# Mutations in a nanobody designed against ribosomal protein uS15

The target is the bacterial small ribosomal subunit protein uS15.

Target sequence: MSQTAQLIKPVQRHANDTGSPESQVAILTSRITQTSAHCEANPNDNHSRRGLIGMVNRRNKLLKYLKASSQERYEALIKKLGLRK

Starting nanobody sequence: EVQLVESGGGLVQPGGSLRLSCAASGFFIIISNMSWVRQAPGKGLEWIGRITAIDIINYNPSLKSLVTISRDNSKNTLYLQMNSLRAEDTATYYCAKGREGADDYYDYGAMAYWGQGTTVTVSS

All structures and effects described here are computed, and none rests on a measurement.

## Phe28→Val, Arg50→Asp and Ile54→Phe

Taken together, Phe28→Val, Arg50→Asp and Ile54→Phe are a predicted loss for binding relative to the starting design. Originally, Phe28 in CDR1 lies against target Cys39, Arg49 and Leu52. In CDR2, Ile54 sits against target Leu63, Ile78 and Leu83, while Arg50 grazes target Arg84 and Lys85. The mutant has no reliable modelled pose. Shrinking one hydrophobic contact and enlarging another may spoil the fit, but neither effect can be separated from the charge reversal.

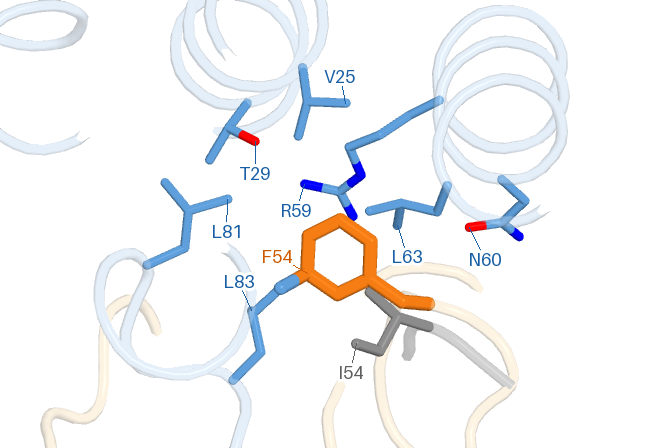
Ile54→Phe near target Arg59, Asn60, Leu63 and Leu83, with the old side chain gray, the new one orange and target residues blue. These views use one predicted model apiece and draw its polar contacts as dashes; the text goes by what most predictions agree on, which may be fewer bonds.

## Ile30→Thr

The predicted effect of Ile30→Thr is reduced target engagement relative to the current lead, still the starting design. Ile30 in CDR1 rests on target Ile53 and Val56, and the mutant cannot be placed with confidence. Threonine is smaller and carries a hydroxyl, which probably suits this nonpolar helix surface poorly.

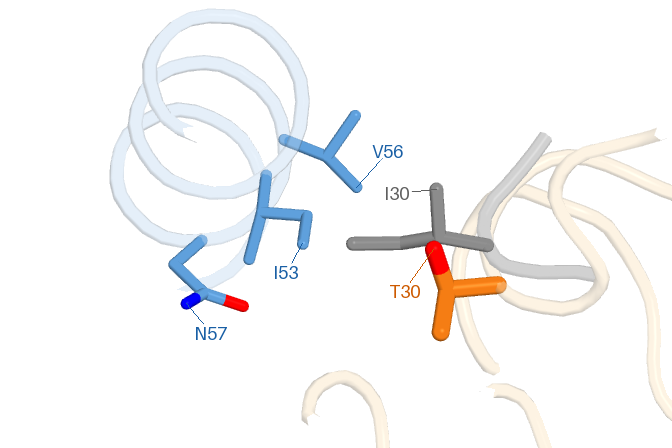
Ile30→Thr laid onto the earlier pose, beside target Ile53, Val56 and Asn57.

## Ile54→Ser

Consider Ile54→Ser, which is predicted to worsen binding. It removes the branched hydrocarbon that meets target Leu63, Ile78 and Leu83, and no dependable complex emerges. Serine is likely too short and polar to cover this hydrophobic patch.

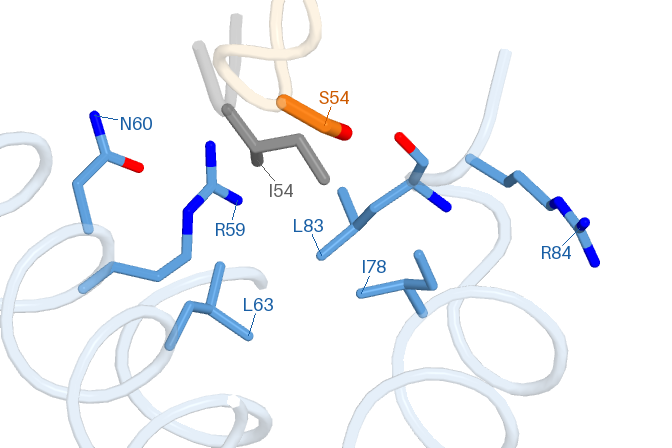
Ile54→Ser laid onto the earlier pose, near target Leu63, Ile78 and Leu83.

## Thr52→Pro and Ile56→Val

If the binder carries Thr52→Pro and Ile56→Val in CDR2, it is expected to bind less strongly. Thr52 leans on target Lys85, while Ile56 only brushes target Tyr74, Ile78, Leu83 and Arg84. The mutant's placement is uncertain. Proline could distort the loop presenting binder Ile54, although the shorter valine may also contribute.

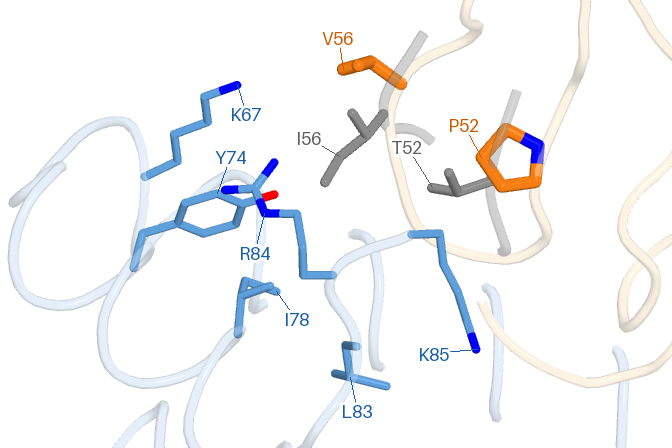
Thr52→Pro and Ile56→Val with target Tyr74, Ile78, Leu83, Arg84 and Lys85.

## Ala53→Leu, Ala102→Ser and Tyr108→Leu

The combination of Ala53→Leu, Ala102→Ser and Tyr108→Leu seems to do little to predicted binding. Leucine at CDR2 position 53 skims target Val56, Arg59 and Asn60, as alanine does, so its bulk adds no firm packing. In CDR3, Ser102 gains a slight contact with target Lys85, and position 108 has no stable contact before or after. The mutations are not retained.

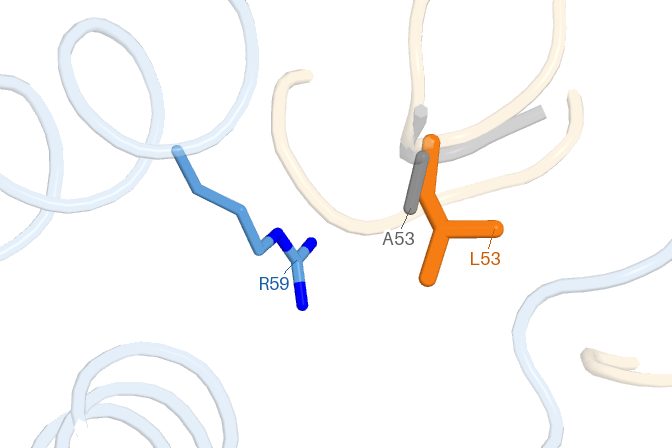
Ala53→Leu beside target Arg59.

## Asp103→Glu

As far as predicted binding goes, Asp103→Glu is neutral. Asp103 in CDR3 has no persistent target contact, and the longer glutamate just reaches target Lys85. The charges are complementary, but the contact is probably too marginal to matter. The starting design remains the current lead.

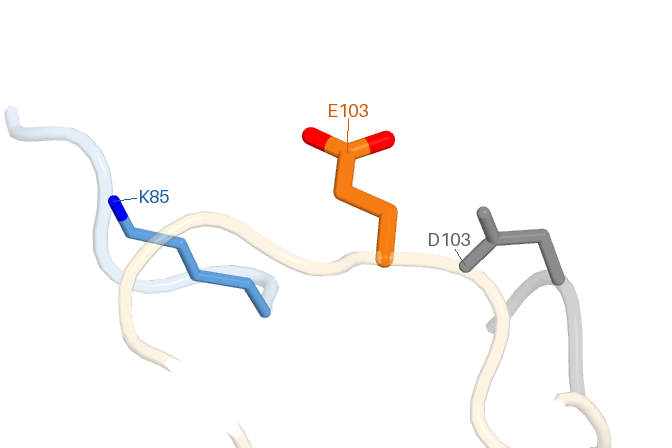
Asp103→Glu near target Lys85, with the earlier binder laid onto the new pose.

## Phe28→Leu, Ile30→Val and Ile31→Leu

Jointly, Phe28→Leu, Ile30→Val and Ile31→Leu amount to a predicted gain for binding, and this CDR1 mutant becomes the current lead. Leu28 keeps target Arg49 and Leu52 but loses Cys39, while Val30 keeps target Val56 but loses Ile53. Leu31, like isoleucine before it, lightly touches target Ile32, Ser36, Leu52 and Val56.

Elsewhere, framework Asn73 gains a hydrogen bond to target Asn57. A slimmer but still hydrophobic loop may seat the binder better, though no single mutation can be credited.

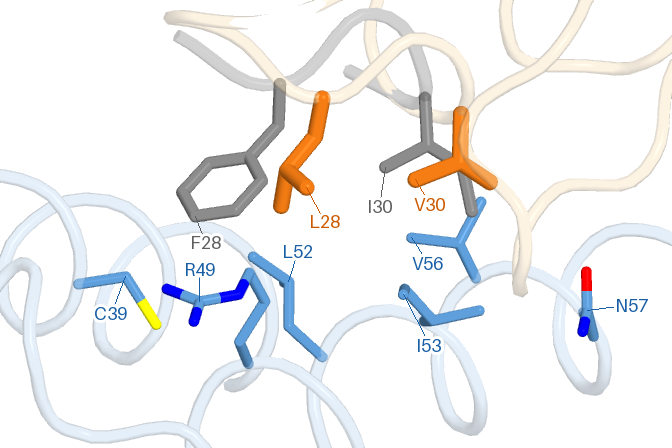
Phe28→Leu and Ile30→Val with target Cys39, Arg49, Leu52, Ile53, Val56 and Asn57.

## Leu28→Phe, Val30→Ile and Ala53→Asp

With Leu28→Phe, Val30→Ile and Ala53→Asp, modelled engagement falls below that of the current lead. No trustworthy pose is obtained. The reversions restore bulk against target Arg49, Leu52 and Val56, possibly undoing the preceding gain. Aspartate also introduces charge where the backbone of binder Ala53 hydrogen-bonds to target Asn60, and partly burying that charge could be costly.

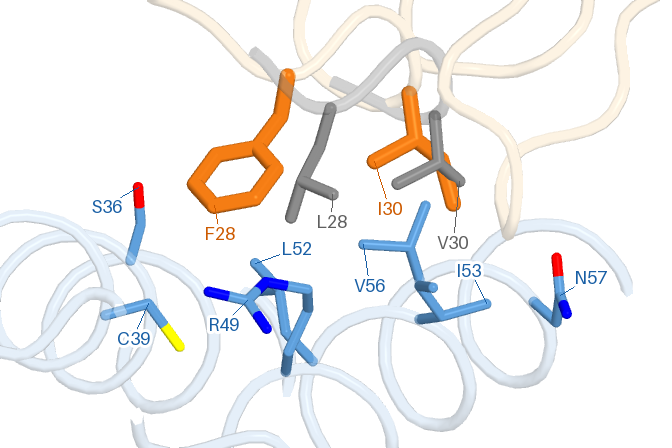
Leu28→Phe and Val30→Ile with target Cys39, Arg49, Leu52, Ile53 and Val56.

## Leu28→Phe, Thr52→Ser and Ile56→Thr

Consider next Leu28→Phe, Thr52→Ser and Ile56→Thr, which together weaken computed binding. In the current lead, Leu28 contacts target Arg49 and Leu52, Thr52 grazes target Lys85, and Ile56 brushes target Tyr74 and Arg84. The mutant's contacts are unresolved. Another loss involving Phe28 fits a preference for leucine, but the CDR2 mutations could equally be responsible.

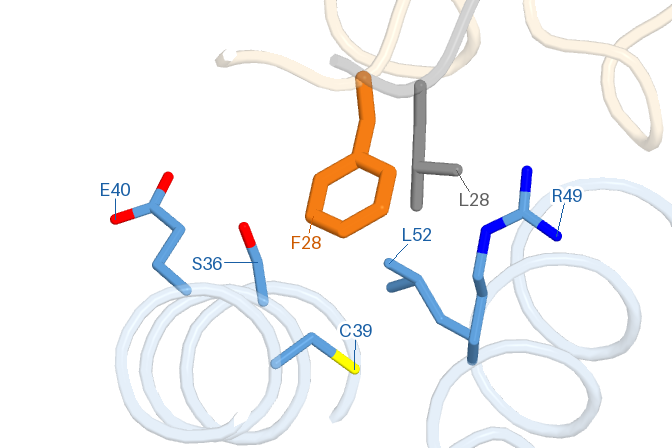
Leu28→Phe among target Ser36, Cys39, Glu40, Arg49 and Leu52.

## Leu28→Thr, Asn33→Gln and Arg99→Tyr

If Leu28→Thr, Asn33→Gln and Arg99→Tyr are introduced, the binder is predicted to bind far less strongly. Only Leu28 has substantial contacts beforehand, with target Arg49 and Leu52. Asn33 in CDR1 scarcely reaches target Lys85, and Arg99 in CDR3 has no stable partner on the target. Lost hydrophobic packing at position 28 is a plausible contributor, but the mutant yields no reliable pose and the other mutations may share the cost.

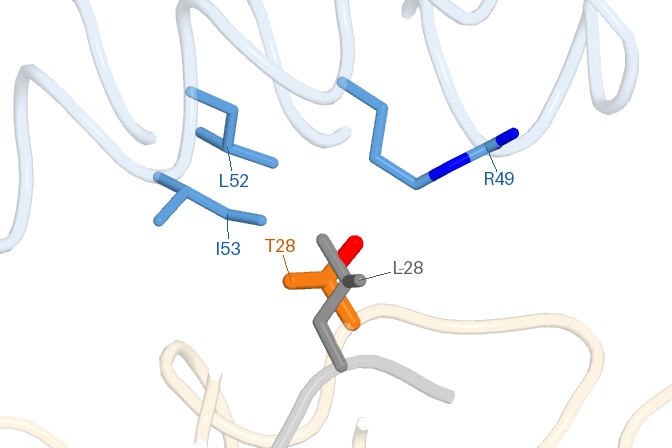
Leu28→Thr beside target Arg49, Leu52 and Ile53.

## Leu28→Gly, Ile54→Tyr and Ile56→Thr

Combining Leu28→Gly, Ile54→Tyr and Ile56→Thr seems to hurt predicted binding severely. Glycine removes the side chain facing target Arg49 and Leu52, while tyrosine puts a bulky, polar-tipped ring where isoleucine meets target Leu63, Ile78 and Leu83. Threonine alters a slight contact with target Tyr74 and Arg84. The complex is poorly defined, perhaps because both hydrophobic patches are disturbed at once.

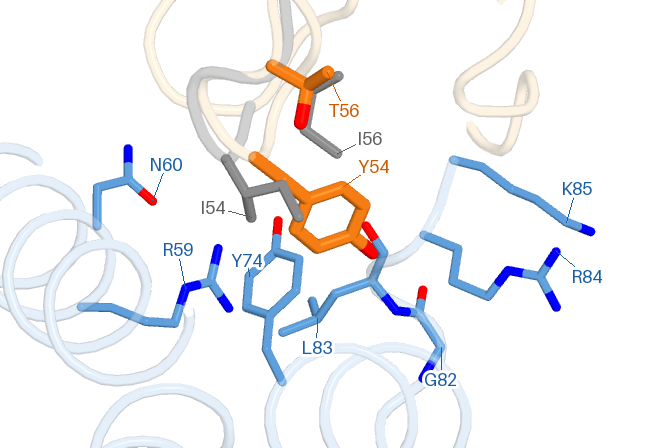
Ile54→Tyr and Ile56→Thr laid onto the earlier pose, near target Asn60, Tyr74, Leu83 and Arg84.

## Ala53→His and Gly109→Ser

In terms of predicted binding, Ala53→His with Gly109→Ser is beneficial, and both pass into the current lead. His53 preserves the backbone hydrogen bond to target Asn60. It also packs against target Leu83 and hydrogen-bonds to the backbone of target Leu83 and Lys85. Position 109 in CDR3 makes no lasting contact in either form.

Histidine's polar ring can bond to the target's C-terminal tail in a way that alanine and leucine side chains cannot. The contacts thus point to His53, although it is not tested alone.

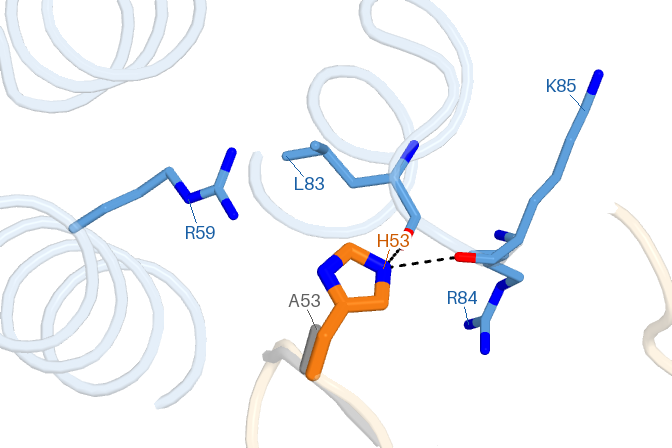
Ala53→His with target Arg59, Leu83, Arg84 and Lys85.

## Asp55→Glu and Gly101→Tyr

On balance, Asp55→Glu and Gly101→Tyr are of little consequence for predicted binding. Glancing contacts become firmer, with Glu55 in CDR2 against target Asn60 and Tyr101 in CDR3 against target Lys85. However, binder His53 loses its backbone hydrogen bond to target Asn60, which may offset the added packing. Neither mutation is kept.

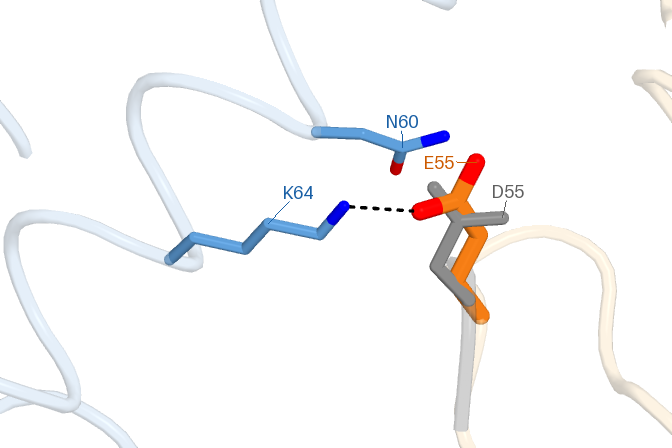
Asp55→Glu near target Asn60 and Lys64.

## Val30→Thr, Leu31→Phe and Asp55→Tyr

The computed effect of Val30→Thr, Leu31→Phe and Asp55→Tyr is greatly reduced engagement. In the current lead, Val30 rests on target Ile53 and Val56, Leu31 skims target Ile32, Ser36, Leu52 and Val56, and Asp55 grazes target Asn60. The mutant cannot be positioned reliably. Threonine resembles valine in shape, so its polarity is suspect, as with Ile30→Thr. The new aromatic rings may also crowd the interface.

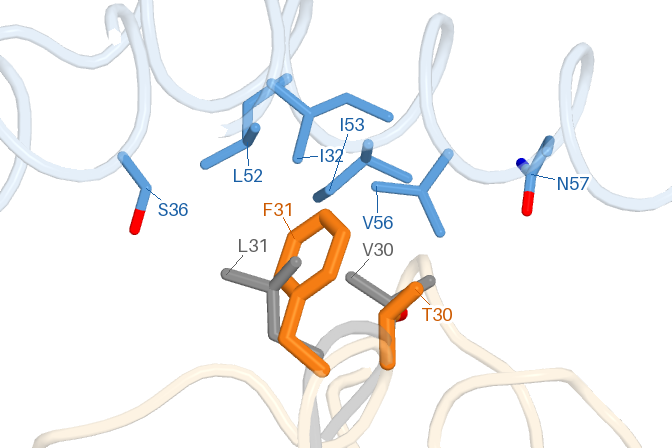
Val30→Thr and Leu31→Phe laid onto the earlier pose, with target Ile32, Ser36, Leu52, Ile53 and Val56.

## Arg99→Tyr

Consider Arg99→Tyr alone, which lowers predicted binding and is not retained. Neither side chain contacts the target steadily, and binder Asp55 even gains a hydrogen bond to target Asn60. The contacts do not explain the loss, though an effect on CDR3 conformation is possible.

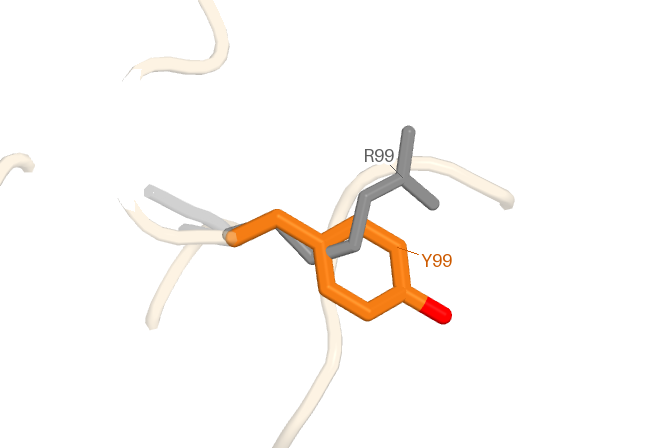
Arg99→Tyr, with no target residue close enough to be drawn.

## Ile29→Phe

If the binder carries Ile29→Phe, it is expected to bind far more strongly, and this mutant becomes the current lead. Position 29 in CDR1 has no stable target contact before or after, but its neighbors change partners. Leu28 gains target Ser36 and Cys39 while losing Arg49, and Val30 gains target Leu52. Binder His53 gives up its packing and hydrogen bond with target Leu83. Phenylalanine may act indirectly, reshaping CDR1 so that it fits the target helices better.

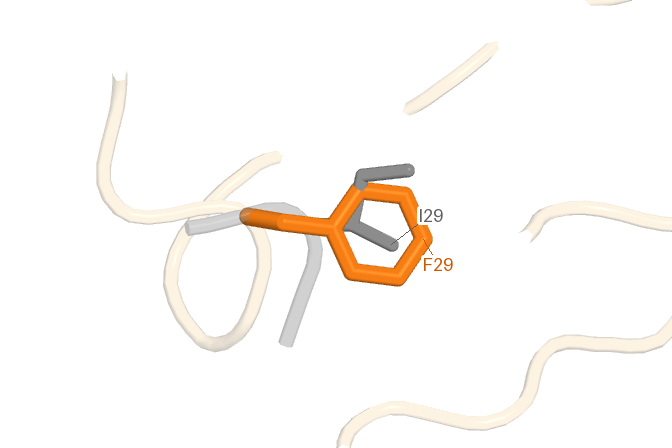
Ile29→Phe, with no target residue near enough to be shown.

## The final design and what the predictions favor

The best design overall carries Phe28→Leu, Ile29→Phe, Ile30→Val, Ile31→Leu, Ala53→His and Gly109→Ser. Its predicted binding is far better than that of the starting design, and its interface is modelled with confidence.

Final nanobody sequence: EVQLVESGGGLVQPGGSLRLSCAASGFLFVLSNMSWVRQAPGKGLEWIGRITHIDIINYNPSLKSLVTISRDNSKNTLYLQMNSLRAEDTATYYCAKGREGADDYYDYSAMAYWGQGTTVTVSS

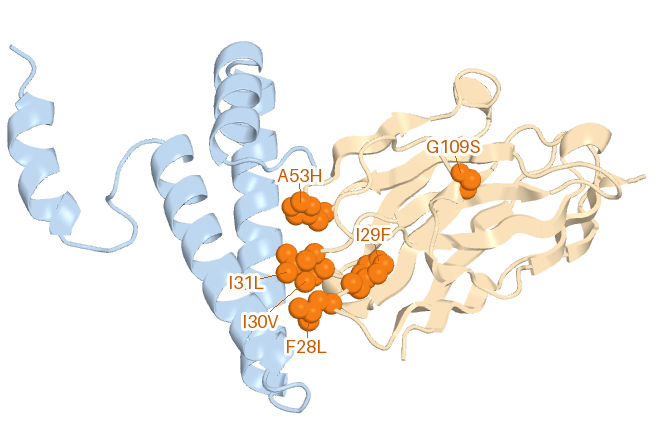
The final complex, with the target pale blue, the binder pale orange and side chains that differ from the start as orange spheres.

The predictions favor aliphatic side chains on two patches of uS15. At the first, binder Leu28, Val30 and Leu31 converge on target Leu52. Leu28 extends to target Ser36, Cys39 and Glu40, and Val30 to target Ile53 and Val56, while binder Phe29 appears to support the loop indirectly. At the second, binder Ile54 covers target Leu63, Ile78 and Leu83.

Polar residues complete the modelled interface. Binder His53 hydrogen-bonds through its backbone to target Asn60 and also bonds to the backbone of target Lys85, while framework Asn73 pairs with target Asn57.

The predictions disfavor small polar residues at binder positions 30 and 54, and tyrosine in place of Arg99. Mutants with aromatic rings at position 54, or with side chains smaller than leucine at position 28, also fare poorly, although each carries other mutations. Added CDR3 contacts with target Lys85 bring no evident benefit.